User: The target is adenylate kinase from an unclassified Richelia: MPLNQILLFGTPGSGKSTLAKTVAATTDITYISMSQLIQDEVTSLSVLGSEIKYYQDNMLSYPPLLLHPIVEKVITEYRGVSFILDSYPKNWGEVKTLQEVVGTNNFNFSHLIELHLNHEQAQERIKERISESSNKEKPARFDDKPEIVVERIRRYESEIRPLINECQSFCKESFEIDSSLTRREVYLNFLAILETN
The starting nanobody, numbered sequentially, is: QVKLQQSGGGLVQPGGSLRLSCAASESILEYFAAGWYRQAPGNQRELVATINTEGSTHYADSVKGRFTISRDNAKNTVYLQMNNLEPGDTAVYYCNLGRNNEDDPNLDYWGQGTQVTVSS

Folding the sequences together gives this model.
Amino acid sequence: MPLNQILLFGTPGSGKSTLAKTVAATTDITYISMSQLIQDEVTSLSVLGSEIKYYQDNMLSYPPLLLHPIVEKVITEYRGVSFILDSYPKNWGEVKTLQEVVGTNNFNFSHLIELHLNHEQAQERIKERISESSNKEKPARFDDKPEIVVERIRRYESEIRPLINECQSFCKESFEIDSSLTRREVYLNFLAILETN
Amino acid sequence: QVKLQQSGGGLVQPGGSLRLSCAASESILEYFAAGWYRQAPGNQRELVATINTEGSTHYADSVKGRFTISRDNAKNTVYLQMNNLEPGDTAVYYCNLGRNNEDDPNLDYWGQGTQVTVSS
Repeated sequence: MPLNQILLFGTPGSGKSTLAKTVAATTDITYISMSQLIQDEVTSLSVLGSEIKYYQDNMLSYPPLLLHPIVEKVITEYRGVSFILDSYPKNWGEVKTLQEVVGTNNFNFSHLIELHLNHEQAQERIKERISESSNKEKPARFDDKPEIVVERIRRYESEIRPLINECQSFCKESFEIDSSLTRREVYLNFLAILETN
Repeated sequence: QVKLQQSGGGLVQPGGSLRLSCAASESILEYFAAGWYRQAPGNQRELVATINTEGSTHYADSVKGRFTISRDNAKNTVYLQMNNLEPGDTAVYYCNLGRNNEDDPNLDYWGQGTQVTVSS
């Protein structure tokens, strides 16, 4: 059986985490959130977790190799299974750390997948989410405020999208999915990329 | 756009006190860790104090016992109470709000800076 080991990116408003969780619920692919693994380490009160919390509490960038043990554990422990890695890398230091880990372990992701929206599409998708929240009387997310939305999109385009190009060097195939399509169409397009028998 | 407006600086004699304020233009403070940094001419910017979303604080050794960071989420404002000021505290002080995001780059906002001058 071929392994689908996926490095996942997505424009704000693309529904990236929802898609990844849906794929994990409907296939044998394991969803791995780097942000959740980092937080699990922090809450475990390990030496590493305490070091991470110090940087988080002080709004300091992590030293380049601080996350190396967590990333290496993902690559080594999930080597034999299909997975989606979400929320990592998010900056050049993390790309460099990932490059080192995959190089040392002779690993390549099978796919790099970006759920893509342009600036206008991202704004419209987030506007739709706000409208749905109001109709269902859900509290608005703080990061759906107009000023925050524009900043989220800008930072993705200036900080994340350049990283995607560099990450391609340790992925076998790279794909972009038009996330302006319906959620069902995006899901089916994602499954169509995956290797099956 | 989210903006941070600082106030409360100025000229003070050694041993004096000042209270710095940093007000956010949007009601977002409860979701962010907050901090104060300072930069003297010719020096790198250095951490002074932080307070996380749960209210836990951290201080640089040089200011422990003299400075107190606090937050008022209802007023969307972060404060730095500075007591027993010394000439070495002379700097431009910057407030910062920061937050890690799961799917996006981390968010951070900086105030415009407030001059604090301690001289006899």

Reply: All structures and binding effects here are computed rather than measured, so they may be mistaken.

User: The first design changes P to V at position 105 in CDR3, where proline rests against target R155, Y156, E159 and I160. Is it a stronger binder?

Reply: Yes, it is predicted to be stronger and becomes the template. Valine touches target R152, R155 and I160, and its branched side chain may suit their nonpolar parts.

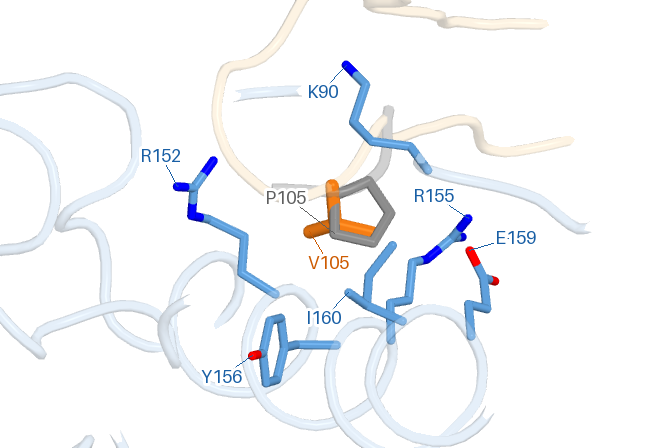
P to V at position 105 near target R152, R155 and I160, with the old side chain gray, the new orange and the target blue. Dashes in these pictures mark polar contacts in a single prediction; a bond that most other predictions lack is treated as absent in the text.

User: Binder E102 forms a salt bridge with target R152 but lies near the acidic D143. Predict how E to P at position 102 affects complex formation.

Reply: It is predicted to be about unchanged, so the template stays. Proline's backbone hydrogen-bonds to target S35 and S87. Losing both an attraction and a repulsion may even out.

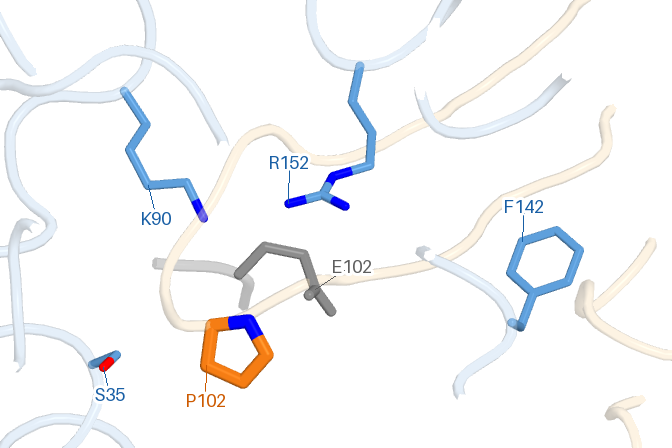
E to P at position 102, with target S35, K90 and R152.

User: Next come F to I at position 32, G to N at position 35 and R to N at position 99. Binder F32 and R99 lean on target F142, while G35 grazes M59. Should this bind worse?

Reply: Yes, it is predicted to be far worse, with no reliable placement on the target. Less cover for target F142 is one possible cause.

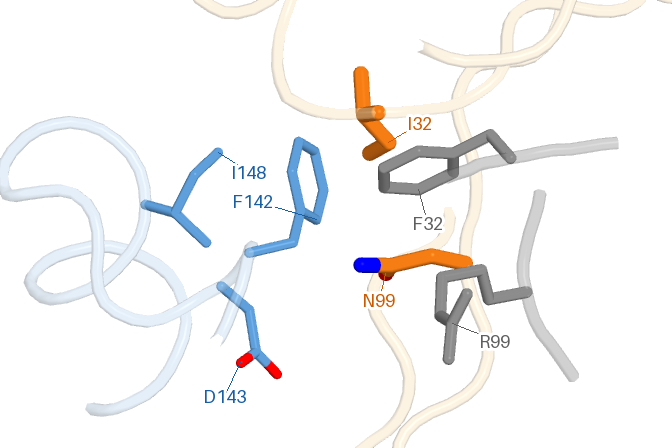
The changes at positions 32 and 99, with target F142, D143 and I148.

User: Are L to S at position 97, N to E at position 101 and D to G at position 103 likely to strengthen binding? Binder L97 brushes target M59, N101 touches S35 and I38, and D103 hydrogen-bonds to S35 and S87.

Reply: No, the prediction is weaker binding. The serine has no stable partner, and the other two bond to target K90 through their backbones. The lost serine hydrogen bonds may matter.

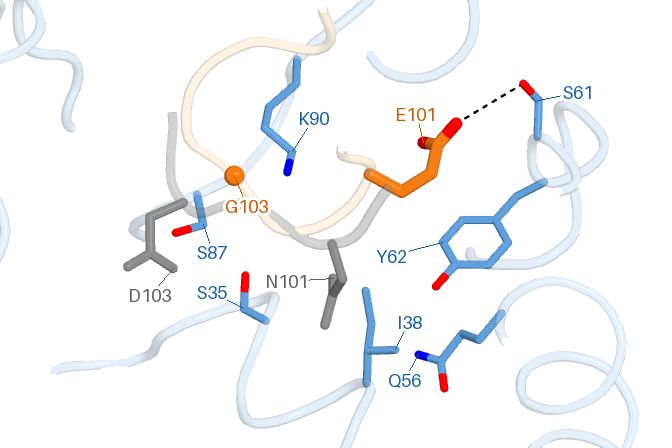
The changes at positions 101 and 103, with target S35, S87 and K90.

User: Binder T50 hydrogen-bonds to target N58, N100 to the Y55 and L60 backbone, and E102 pairs with R152. Do T to S at position 50, N to R at position 100 and E to P at position 102 make a better binder?

Reply: Yes, by prediction, and this becomes the template. Serine keeps its bond and proline makes little contact. Arginine keeps the target L60 bond and reaches Y62, a plausible but unisolated source of the gain.

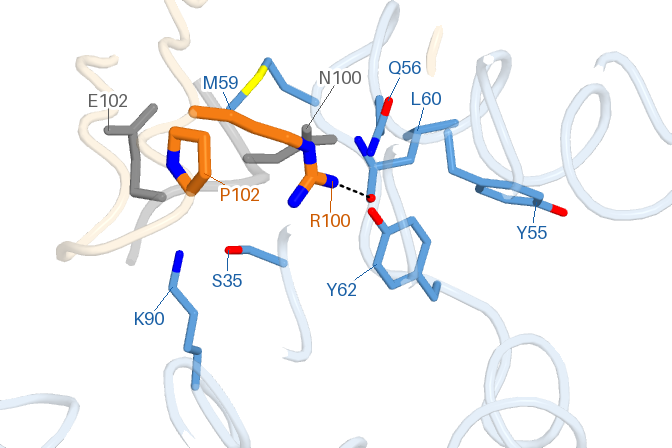
The changes at positions 100 and 102, with target Q56, L60 and Y62.

User: In CDR1, Y31 lies against target F142. Does Y to R at position 31 give a stronger binder?

Reply: No, a weaker one is predicted. Arginine still touches target F142, but an aromatic ring probably suits that surface better.

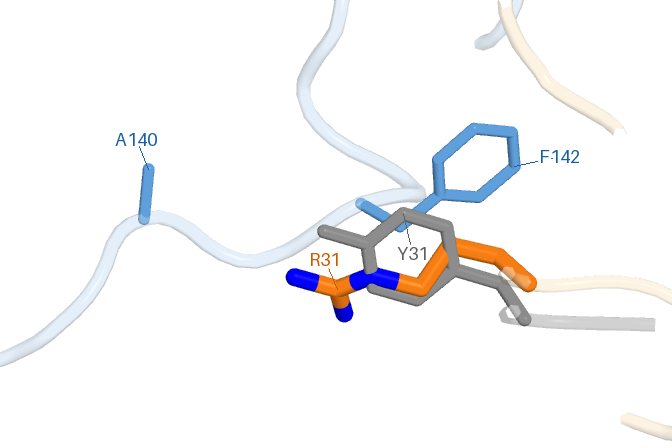
Y to R at position 31, beside target A140 and F142.

User: Binder G98 only skims target M59. What does G to F at position 98 do to complex formation?

Reply: It is predicted to make little difference, so the template stays. The ring covers target M59, L60 and S61, but binder S50 loses its bond to N58, perhaps offsetting that.

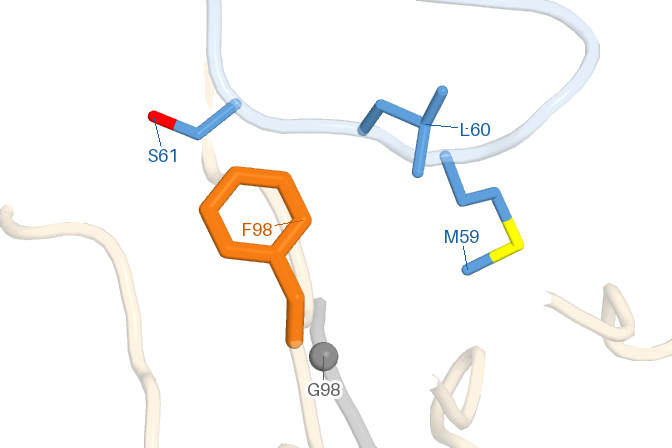
G to F at position 98, with target M59, L60 and S61.

User: Consider S to T at position 50, R to L at position 99 and N to F at position 101. Binder S50 bonds to target N58, R99 touches F142 and pairs with D143, and N101's backbone bonds to K90. Should binding be worse?

Reply: No, it is predicted to improve, giving a new template. Threonine rests on target N58, leucine on F142 and I148, and phenylalanine on F142, D143 and R152. Burying that partly hydrophobic patch probably outweighs the lost salt bridge.

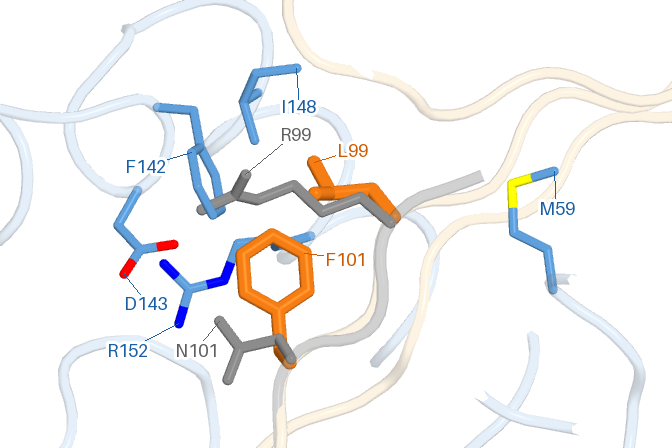
The changes at positions 99 and 101, with target F142, I148 and R152.

User: Binder D103 bonds to target S35 and S87, D104 pairs with R152, and Y109 bonds to E151. Are D to Y at position 103, D to I at position 104 and Y to S at position 109 likely to help?

Reply: No, predicted binding is far weaker, and no dependable complex emerges. Replacing two acids with bulky side chains probably removes polar anchors.

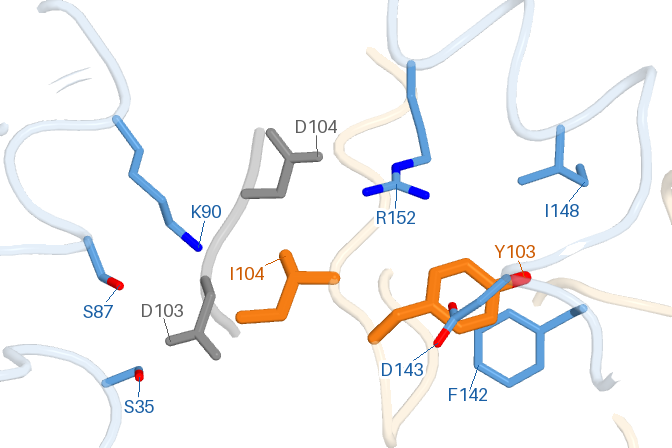
The changes at positions 103 and 104, overlaid on the template's pose, with target S35, S87 and R152.

User: Do H to N at position 58, R to N at position 100 and P to E at position 102 make a better binder? Binder H58 bonds to target N58, R100 to the L60 backbone, and P102 hardly touches anything.

Reply: No, a worse one is predicted. Position 58 keeps its bond and the glutamate's backbone bonds to target S35. Position 100 loses steady contact, which may explain the decline.

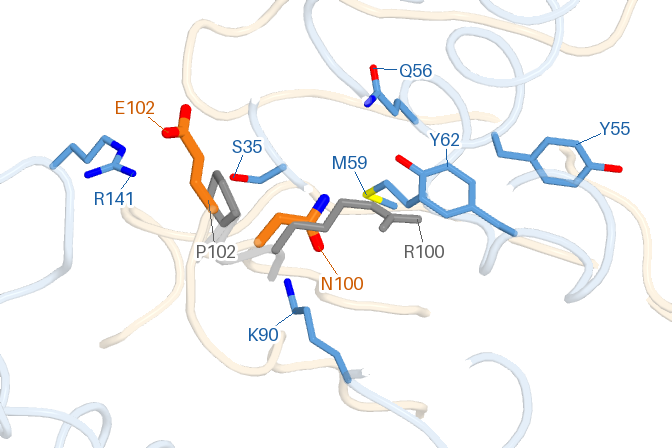
The changes at positions 100 and 102, with target S35, Y62 and K90.

User: Binder Y31, L99 and F101 surround target F142, and Y31 also reaches K145, E147 and I148. Do Y to F at position 31, L to F at position 99 and F to Y at position 101 give a stronger binder?

Reply: No, a far weaker one in the prediction. Tyrosine adds hydrogen bonds to target R141, D143 and R152, but positions 31 and 99 now touch only F142. Close fit seems to count for more than extra bonds here.

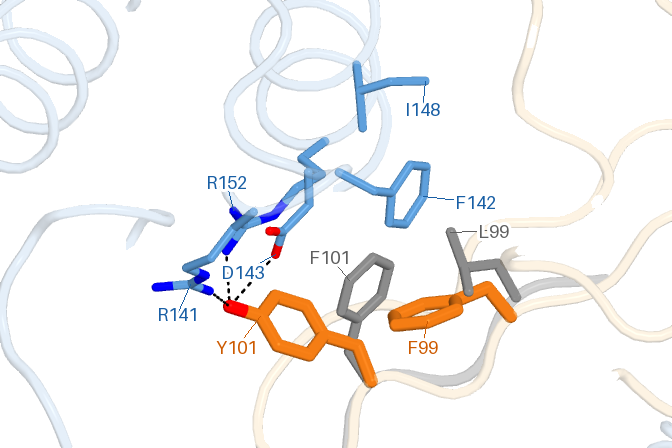
The changes at positions 99 and 101, with target R141, F142 and R152.

User: Predict the effect of H to S at position 58, D to N at position 103 and D to Q at position 108. Binder H58 bonds to target N58, D103 to K16, S35 and S87, and D108 pairs with R155.

Reply: Complex formation is predicted to be strongly disfavoured. Serine loses contact, asparagine keeps only the target S35 and S87 bonds, and glutamine forms no salt bridge. The two missing charges may be responsible.

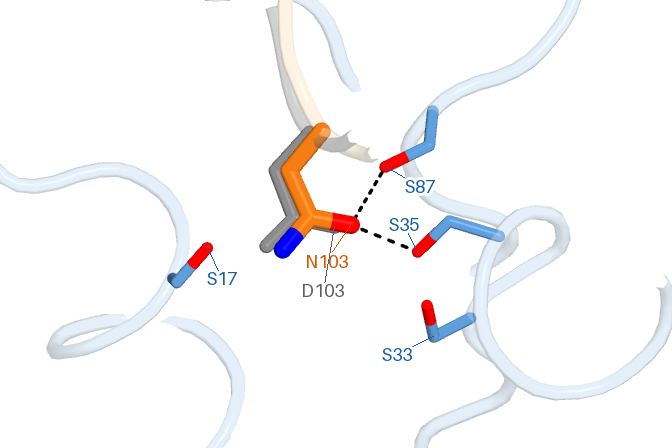
D to N at position 103, with target S35 and S87.

User: Should F to L at position 101, D to G at position 103 and L to K at position 107 bind worse? Binder F101 covers target F142, D103 bonds to S35 and S87, and L107 lies along E151, R152 and R155.

Reply: Yes, far worse by prediction, without a trustworthy pose. Lysine beside two target arginines could be repelled, though any of these changes might contribute.

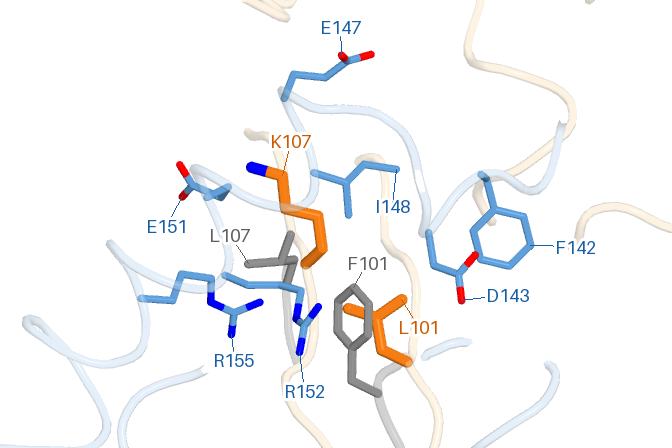
The changes at positions 101 and 107, with target F142, R152 and R155.

User: Binder L99 touches target F142 and I148, V105 touches R155, Y156 and I160, and N106 bonds to K90. Are L to Y at position 99, V to I at position 105 and N to D at position 106 likely to strengthen binding?

Reply: No, it is predicted to weaken greatly. Aspartate gains a salt bridge with target K90, but tyrosine loses I148 and isoleucine trades Y156 for E159. The larger side chains may fit poorly.

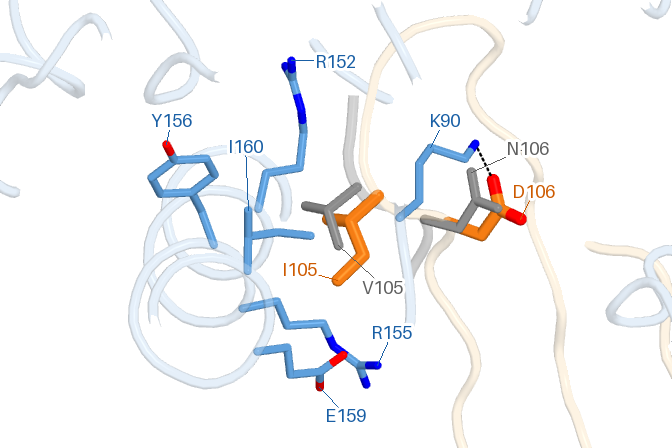
The changes at positions 105 and 106, with target K90, R155 and I160.

User: Binder D104 pairs with target R152. Does D to Y at position 104 make a better binder?

Reply: No, a far worse one is predicted. The ring rests on target R152 without a salt bridge, suggesting that the charge matters.

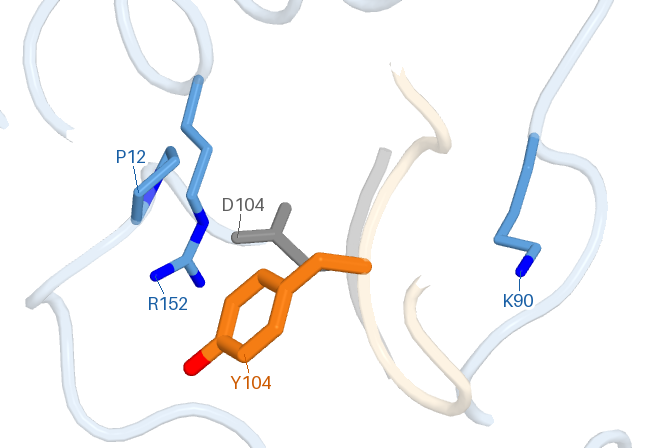
D to Y at position 104, with target P12, K90 and R152.

User: Binder G98 still just skims target M59. Does G to F at position 98 give a stronger binder on this template?

Reply: Yes, it is predicted to, and becomes the template. The ring again covers target M59, L60 and S61, while binder L47 gains L60 and R100 gains Y62. Its value apparently depends on the surrounding residues.

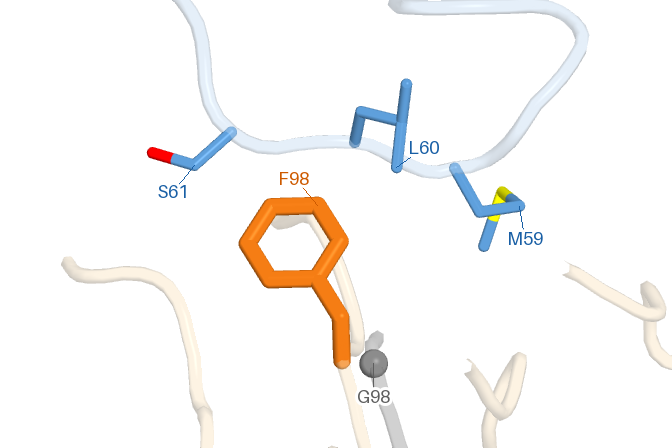
G to F at position 98, against target M59, L60 and S61.

User: Predict the outcome of L to F at position 29, E to S at position 30 and N to D at position 106. Of these, only binder N106 has a steady partner, target K90.

Reply: Complex formation is predicted to be favoured, and all three carry forward. Positions 29 and 30 still lack stable contacts, while aspartate pairs with target K90. That bridge may help, but it also appears in a much poorer design and is never tested alone.

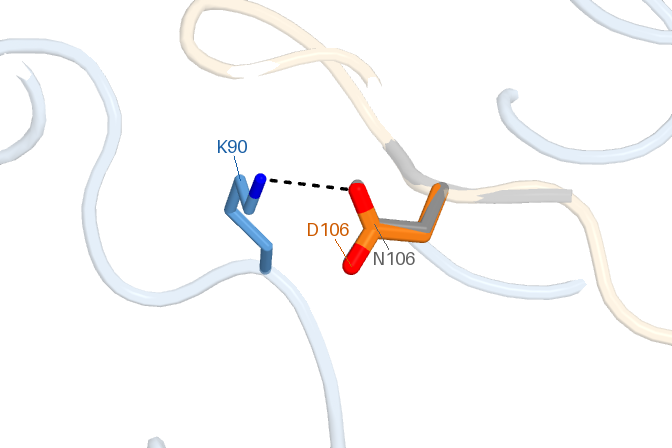
N to D at position 106, beside target K90.

User: Binder R100 bonds to the target L60 backbone and rests on Y62. Should R to T at position 100 bind worse?

Reply: Yes, worse in the prediction. Threonine only grazes target K90 and is probably too short to replace arginine's contacts.

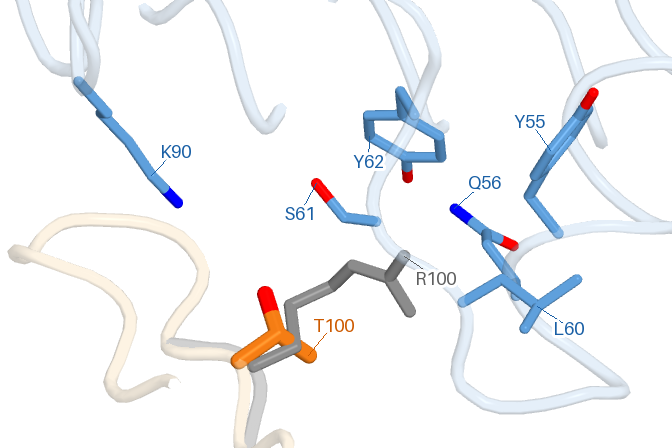
R to T at position 100, with target L60, Y62 and K90.

User: Which design is best overall, and what does this target want?

Reply: The last template has a confidently modelled interface and is predicted to bind far better than the start: QVKLQQSGGGLVQPGGSLRLSCAASESIFSYFAAGWYRQAPGNQRELVATINTEGSTHYADSVKGRFTISRDNAKNTVYLQMNNLEPGDTAVYYCNLFLRFPDDVDLDYWGQGTQVTVSS

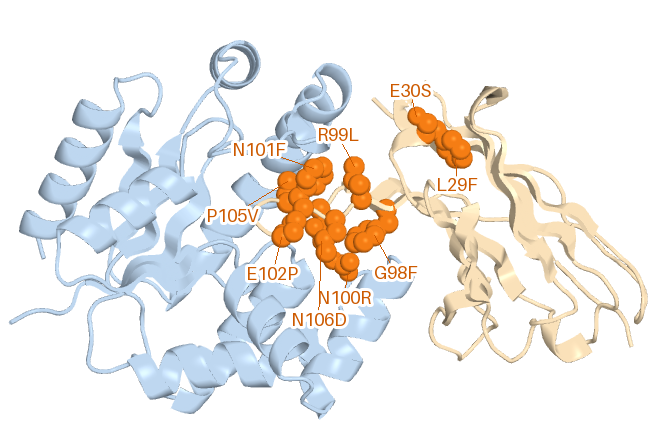
The final complex, with the target pale blue, the binder pale orange and changed side chains as orange spheres.

The predictions favour a CDR3 that combines acids with fitted hydrophobic side chains. Binder D104, D106 and D108 pair with target R152, K90 and R155, while D103 hydrogen-bonds to S35 and S87. Binder Y31, L99 and F101 cover the target's F142 and I148 patch, and V105 and L107 lie along the helix bearing R155. Binder F98 and the long R100 hold the target's M59 to Y62 loop.

The predictions disfavour removing those acids, shortening position 100 or putting arginine at 31. Aromatics at 99 and lysine at 107 also look unpromising, though these, like most of the acid replacements, appear only alongside other changes.